The target is DNA mimic protein DMP19 C-terminal domain-containing protein, from Bacteria candidate phyla.

Target sequence: MKQLIDFQNEWEILAEKGMADYSALTSDERVWFNCHSLMEQADSGIISFYYNESADHVNDTIEDLGKIKFNEPVELLKKINSLFPGGIVPDIEKRNEIINSWDSEEYNVMFEEIDDKFYAFKKQFAVKILDFIMDIGLAYSK

Starting binder: MKKRRLSLKDFLANEEKIVERAKEAVEKGEKEVEIRLKDSDGKEWLLAVEIFGGRPYYIRHLYRVR

Backbone model:
Amino acid sequence: MKQLIDFQNEWEILAEKGMADYSALTSDERVWFNCHSLMEQADSGIISFYYNESADHVNDTIEDLGKIKFNEPVELLKKINSLFPGGIVPDIEKRNEIINSWDSEEYNVMFEEIDDKFYAFKKQFAVKILDFIMDIGLAYSK
Amino acid sequence: MKKRRLSLKDFLANEEKIVERAKEAVEKGEKEVEIRLKDSDGKEWLLAVEIFGGRPYYIRHLYRVR
């Protein structure tokens, strides 16, 4: 039985492409790139995703999670996005300035609870990504 | 008993070091940098930041328990 880790080399090629030039990704490549990036970066705590360039495209990631039929992260991302006045901020420096202001214990507890949910469904996340890449043939050559 | 991730508070307390080390690694053309840091409970952590496309990707904590 195939697992997502069996496609690590293909992933690294895709990650190199997407980080170098996001607009060059095909729609199917974007789904893999955005969902896999979220899964891996959330492993360090979801704030890591929001602190990095990946969150510049968080609305694309929400759309792409729908394409892999995985809604649990969507609701968590929408909750975090609602903490930004006027919605998510695409400029990474301004976004991080706002995040740096979240220094109360209330925020610390909120993010701990969100992180526990990401941990709880991480295996399901990997299965959803694998099912997608197998269905569209990005991984069939193995 | 063992913490699996840095808390938001501990991440923010170390963010400048993380950003500077990742930036330094990009400038040197490295593909990965490991960052040693200590949380508010005194537990030592090793973070690995991977670099794809010349930009920090930041993919995982590596935990070290003292």
């Amino acid at each position: 039985m195939k697992q997502l880790i069996d496609f690590q080399n293909e992933w690294e090629i895709l990650a190199e492409k997407g980080m170098a030039d996001y607009s060059a990704l095909t729609s199917d490549e974007r789904v893999w790139f955005n969902c896999h990036s979220l899964m891996e970066q959330a492993d360090s705590g979801i704030i890591s995703f929001y602190y990095n360039e990946s969150a510049d495209h968080v609305n694309d990631t929400i759309e792409d999670l729908g394409k892999i039929k995985f809604n649990e992260p969507v609701e968590l991302l929408k909750k975090i996005n609602s903490l930004f006045p006027g919605g998510i901020v695409p400029d990474i420096e301004k976004r991080n300035e706002i995040i740096n202001s979240w220094d109360s214990e209330e925020y610390n507890v909120m993010f701990e609870e969100i992180d526990d949910k990401f941990y709880a469904f991480k295996k399901q996340f990997a299965v959803k990504i694998l099912d997608f890449i197998m269905d569209i043939g990005l991984a069939y050559s193995k | 008993m063992k913490k699996r991730r840095l808390s938001l508070k501990d991440f923010l307390a170390n963010e400048e070091k993380i950003v500077e080390r990742a930036k330094e690694a990009v400038e040197k053309g490295e593909k990965e940098v490991e960052i040693r840091l200590k949380d508010s409970d005194g537990k030592e952590w090793l973070l690995a930041v991977e670099i794809f496309g010349g930009r920090p990707y930041y993919i995982r904590h590596l935990y070290r328990v003292r």

All structures here were computed rather than measured, so every effect on binding is a prediction.

The first mutant combined p.Phe52Ser and p.Arg55Lys. The binder's Phe52 had rested against target Glu12, Ala15, Glu16 and Met19, while its Arg55 held target Met19 and formed a salt bridge with Glu53. The predicted effect was strongly negative. No reliable binding arrangement emerged, so neither mutation could be singled out.

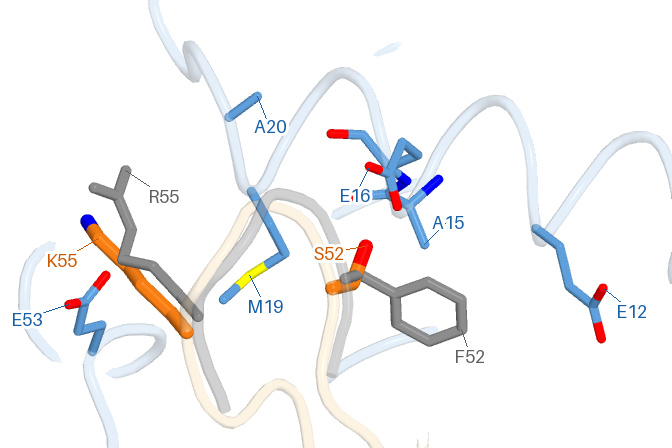
Mutations p.Phe52Ser and p.Arg55Lys laid onto the earlier pose near target Glu12, Glu16, Met19 and Glu53, with old side chains gray, new ones orange and target residues blue. These views use one predicted model apiece and draw its polar contacts as dashes; some don't hold up in repeat predictions, and the text doesn't count them.

Next, p.Phe52Tyr changed the same ring, and p.Tyr58Asn replaced a strand residue that leaned on target Asn52. This mutant scored far above the start in the prediction and became the running best. Binder Tyr52 kept all four neighbors, while Asn58 touched target Gln41 and hydrogen-bonded to Ser44 and Ser48. The small amide plausibly suited this polar patch, though the two mutations shared the credit.

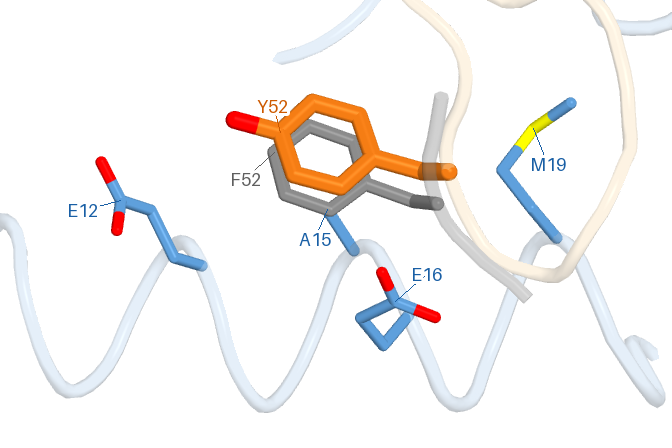
Mutation p.Phe52Tyr beside target Glu12, Ala15, Glu16 and Met19.

With both carried forward, p.Arg60Met replaced an arginine that only grazed target Ser44. It was expected to hurt considerably. The methionine reached target Ser48 and Tyr51 and made a backbone hydrogen bond to Ser44, but binder Asn58 lost its own bond to that serine, perhaps a poor trade.

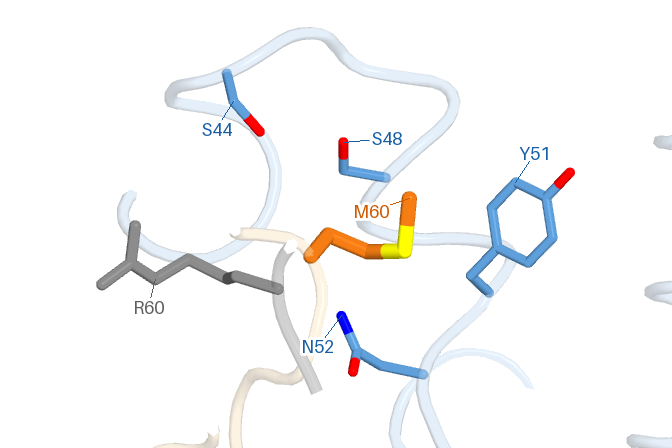
Mutation p.Arg60Met near target Ser44, Ser48 and Tyr51, with the old binder laid onto the new pose.

The pair p.Gly53Ala and p.Asn58Asp altered a loop glycine, whose backbone bonded to target Glu16, and the serine-binding asparagine. It came out far behind in the prediction. Binder Ala53 kept the backbone bond and added contact with target Met19 and Ala20. Binder Asp58 lost both serine bonds and sat near target Glu40, making charge repulsion a likely, though not isolated, cause.

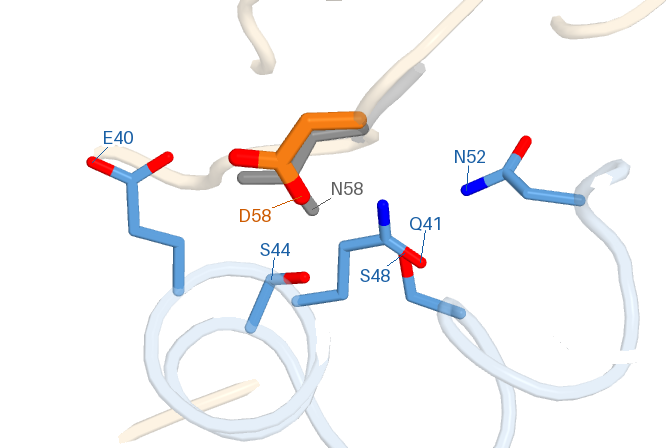
Mutation p.Asn58Asp among target Glu40, Gln41, Ser44 and Ser48.

In p.Arg5His with p.Pro56Asp, the binder's arginine had formed a salt bridge with target Asp115, and its proline had lightly brushed target Met19 and Asn52. The mutant was predicted to diminish binding sharply. The pose shifted, His5 touched target Ser44, Gly45 and Asp115 without a salt bridge, and Asp56 lay near target Glu53. Both changes probably suited the acidic surface poorly.

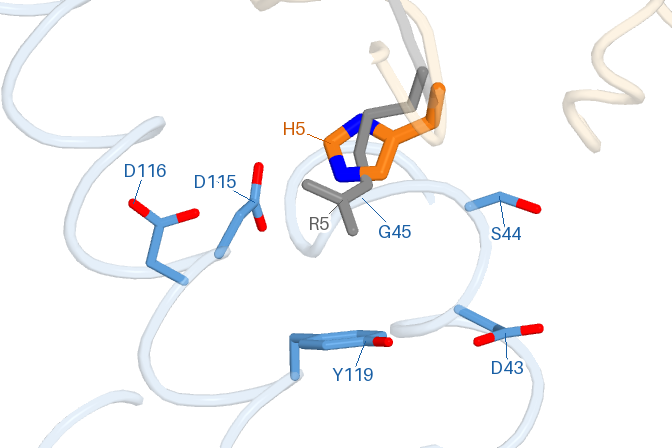
Mutation p.Arg5His near target Ser44, Gly45 and Asp115.

On its own, p.Pro56Lys put a positive charge in place of that lightly engaged proline. The predicted effect was heavily negative. The lysine reached target Glu53, but the binder moved and its Tyr52 left target Glu12 and Ala15. Since both replacements were accompanied by a shift, proline's rigidity may have held the strand in place.

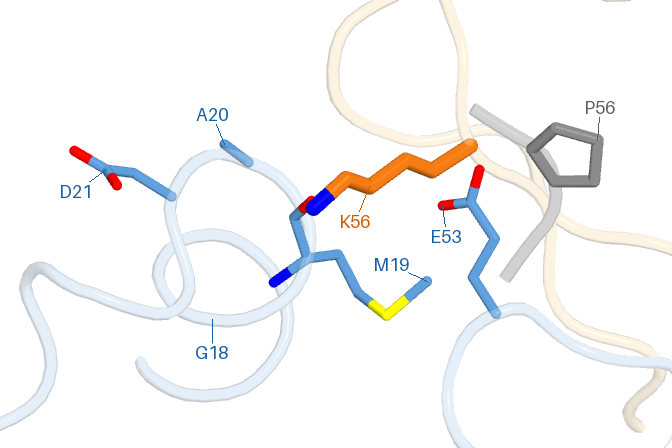
Mutation p.Pro56Lys near target Met19 and Glu53, with the old binder laid onto the new pose.

Mutation p.Tyr52Arg exchanged the ring spanning target Glu12 to Met19 for a long, charged chain. It came out about level in the prediction, and tyrosine stayed. The arginine formed salt bridges with target Glu12 and Glu40 and still touched Ala15 and Met19. Those bridges may have offset the lost ring and the contact that binder Arg55 gave up with target Met19.

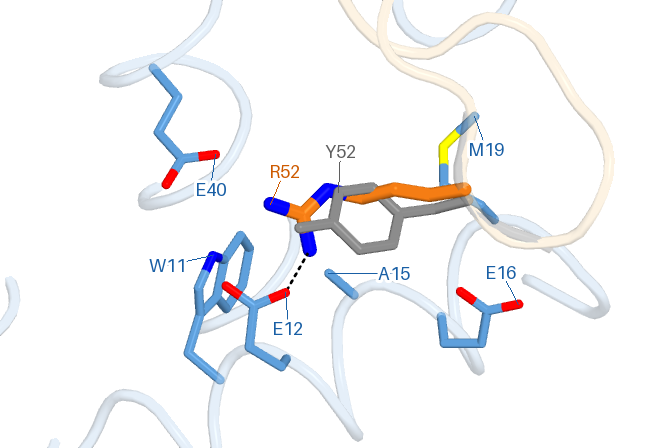
Mutation p.Tyr52Arg among target Glu12, Ala15, Met19 and Glu40.

Then p.Asn58Thr replaced the amide bonded to target Ser44 and Ser48. Its predicted binding scored far below the running best. Threonine only skimmed target Glu40, Gln41 and Asn52, its short, branched side chain apparently unable to reach the serines.

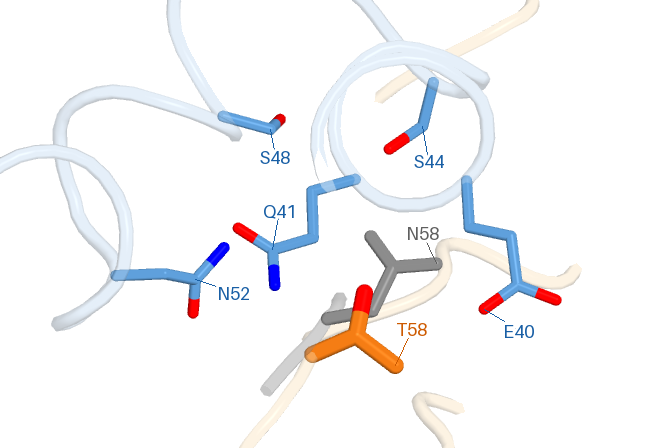
Mutation p.Asn58Thr near target Gln41, Ser44 and Ser48.

Mutation p.Tyr57Pro replaced a strand tyrosine that lay against target Met19, Ser37 and Gln41, hydrogen-bonded to Glu40, and made backbone bonds to Gln41 and Asn52. It was expected to hurt badly. Proline kept only a faint contact with target Asn52, and the pose shifted. Lacking a phenol ring and a backbone NH, it probably could replace neither the packing nor the bonding.

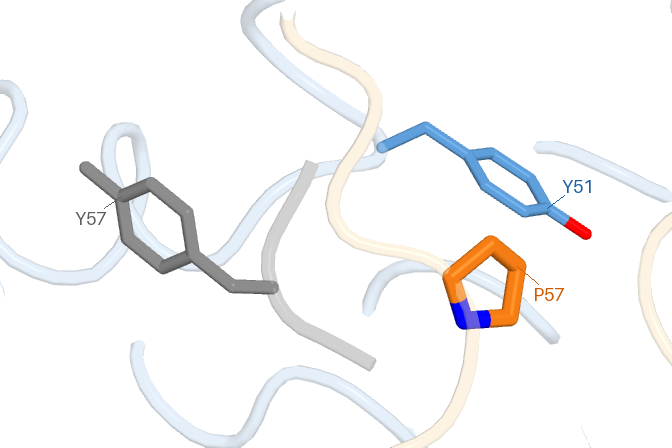
Mutation p.Tyr57Pro with target Tyr51, the old binder laid onto the new pose.

Just before the binder's helix, p.Ser7Thr added a methyl group to a serine in slight contact with target Asn108. This mutant fell far behind in the prediction. Threonine touched target Glu112, while binder Leu8 gained Trp102 but lost Tyr107 and its backbone bond to Asn108. Binder Phe11 also left target Tyr51, suggesting that the extra branch unsettled the helix.

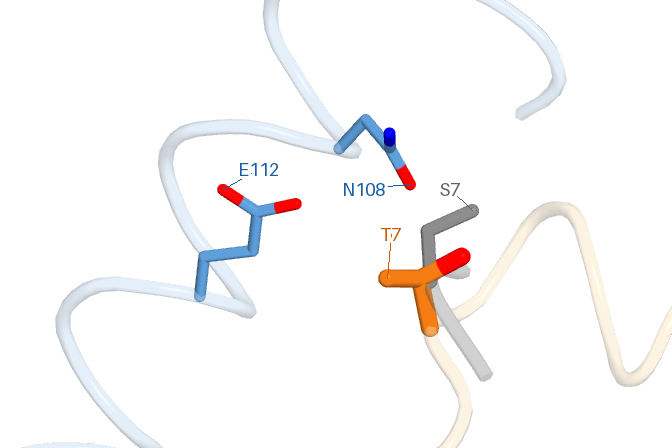
Mutation p.Ser7Thr beside target Asn108 and Glu112.

With p.Asn58Gln, the amide that bonded to the two target serines was extended by one carbon. The predicted effect was steeply negative. Glutamine made neither bond and only grazed target Asn52, so the amide's exact reach seemed to matter.

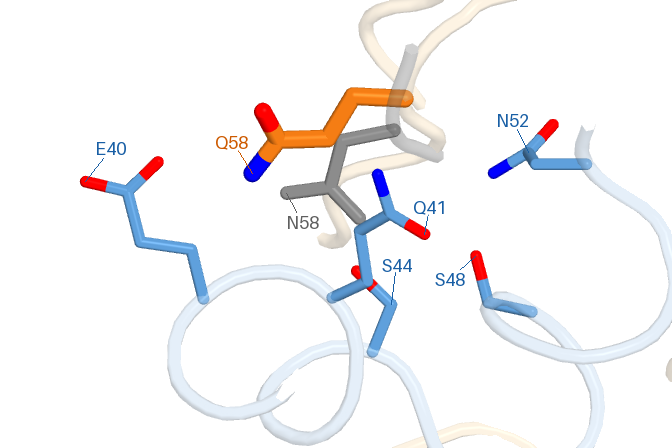
Mutation p.Asn58Gln near target Ser44, Ser48 and Asn52.

Mutation p.Tyr52His put a smaller ring against target Glu12, Ala15, Glu16 and Met19. It was predicted to diminish binding greatly. Histidine gained a hydrogen bond to target Glu16 but missed Glu12, and binder Asn58 lost its bond to target Ser44. Phenylalanine, tyrosine and arginine had all reached that glutamate, hinting that this position needed length.

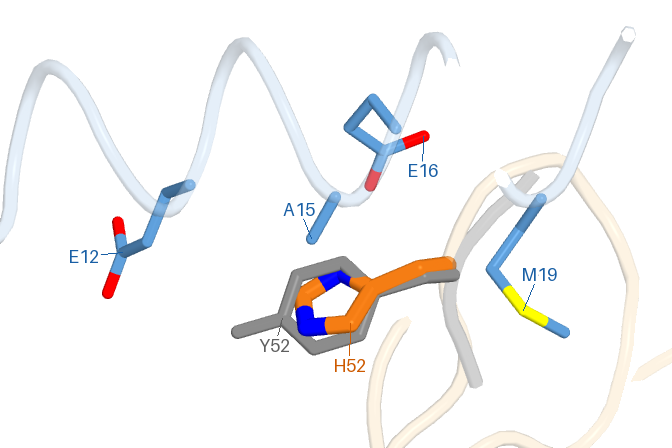
Mutation p.Tyr52His beside target Glu12, Ala15, Glu16 and Met19.

In p.Arg60Gln, a neutral amide replaced the arginine at the fringe of target Ser44. The mutant scored far lower in the prediction. Glutamine touched the serine just as lightly, so the contacts did not explain the drop. Losing a positive charge near an acidic target, as with methionine, was one possibility.

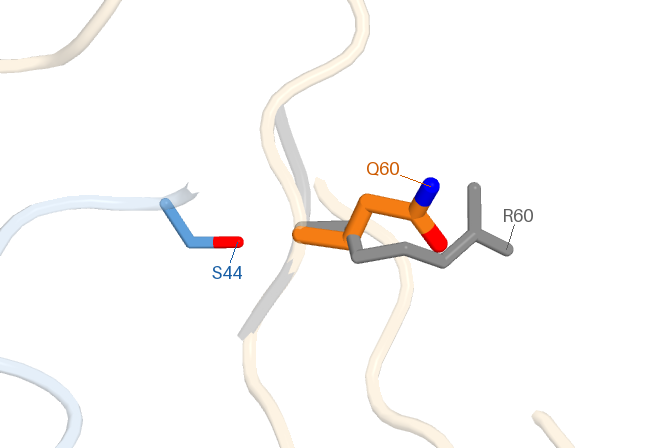
Mutation p.Arg60Gln beside target Ser44.

On the binder's helix, p.Val19Tyr enlarged a valine that scarcely reached target Tyr51. It was predicted to boost binding and became the running best. The new ring settled against that tyrosine, and binder Phe11 gained contact with target Ser48. The larger side chain probably closed a gap at the edge of the interface.

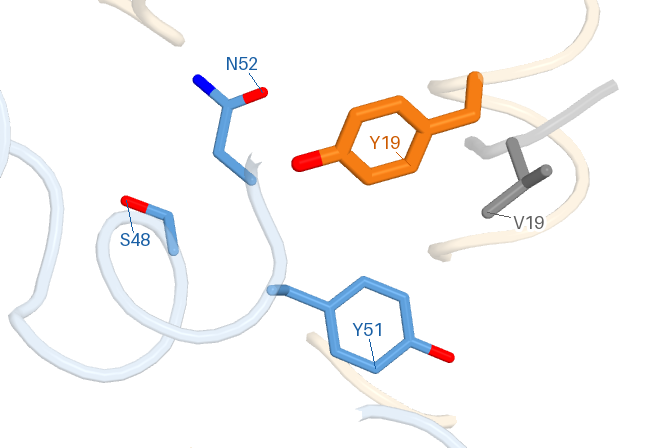
Mutation p.Val19Tyr near target Ser48, Tyr51 and Asn52.

With Tyr19 retained, p.Leu8Phe was paired with p.His61Ser. The leucine had nestled among target Ile47, Tyr107, Asn108 and Phe111, and the histidine against Ser44. The pair came out behind in the prediction. Binder Phe8 added target Trp102 and Ser104 to its neighbors, but Ser61 made no lasting contact, and Pro56 lost a backbone bond to target Asn52. Either mutation could have been responsible.

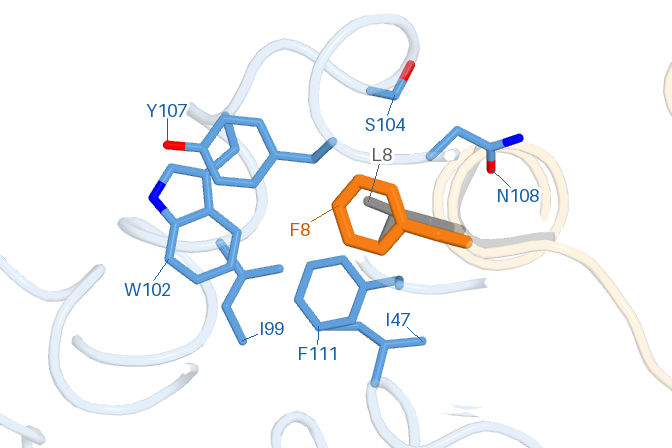
Mutation p.Leu8Phe among target Ile47, Trp102, Tyr107 and Phe111.

Another mutant joined p.Arg60Met, at the arginine grazing target Ser44, with p.Leu62Ala, at a leucine without steady target contact. It was expected to hurt a great deal. Both new residues made backbone bonds to target Ser44, but the pose shifted and binder Leu8 lost its packing against target Asn108. Methionine had already fared poorly alone, leaving alanine's role unclear.

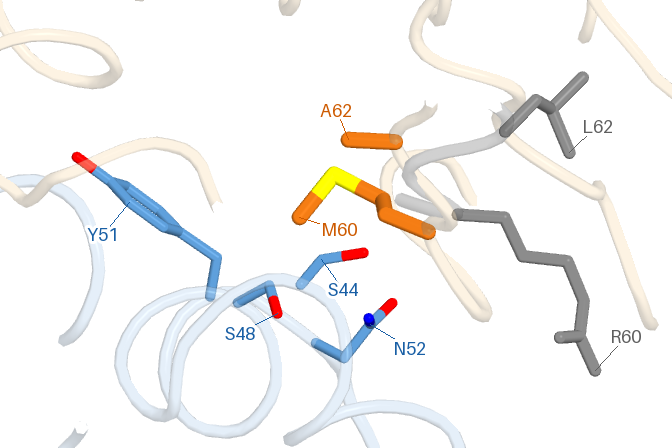
Mutations p.Arg60Met and p.Leu62Ala near target Ser44 and Ser48, with the old binder laid onto the new pose.

Combining p.Leu8Phe with p.Leu62Ala changed the leucine tucked beside target Ile47 and Phe111 and the one without a regular partner. The predicted effect was strongly negative. Binder Phe8 reached target Tyr51 and Trp102 but left Tyr107 and Asn108, while Ala62 made no stable contact and Asn58 lost its bond to target Ser44. The ring may have fitted poorly, or the alanine may have loosened the binder's fold.

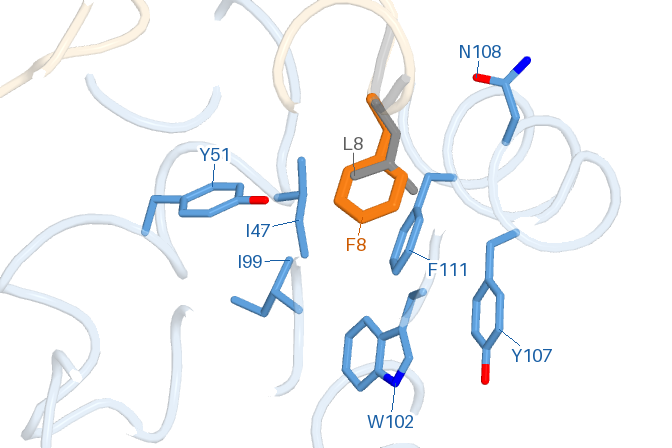
Mutation p.Leu8Phe among target Ile47, Tyr51, Trp102 and Phe111.

The best design overall carried p.Val19Tyr, p.Phe52Tyr and p.Tyr58Asn. It scored far above the start in the prediction, with a confidently modelled interface.

Final binder: MKKRRLSLKDFLANEEKIYERAKEAVEKGEKEVEIRLKDSDGKEWLLAVEIYGGRPYNIRHLYRVR

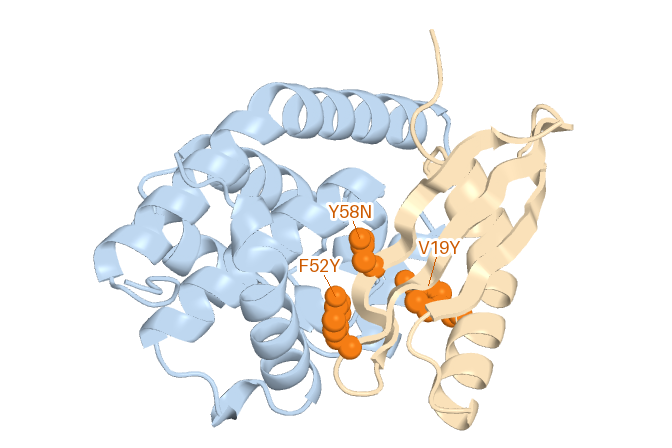
The final complex, with the target pale blue, the binder pale orange and the changed side chains as orange spheres.

The predictions favored a binder anchored by both its helix and its strands. On the helix, that meant Leu8 against target Ile47, Tyr107 and Phe111, and Phe11, Glu15 and Tyr19 around target Tyr51, with the small Ser7 just before them. On the strands, binder position 52 called for a long side chain, tyrosine or arginine, spanning target Glu12 to Met19. Binder Tyr57 supplied packing and a hydrogen bond to target Glu40, and position 58 did best with asparagine, sized to reach target Ser44.

The predictions also favored keeping the binder's Pro56 and its arginines at 5, 55 and 60, although only Pro56 and Arg60 were changed in isolation. They argued against proline at 57 and, more tentatively, against new acidic residues near target Glu40 or Glu53. Extra contacts were generally not worth having when they displaced the existing anchors.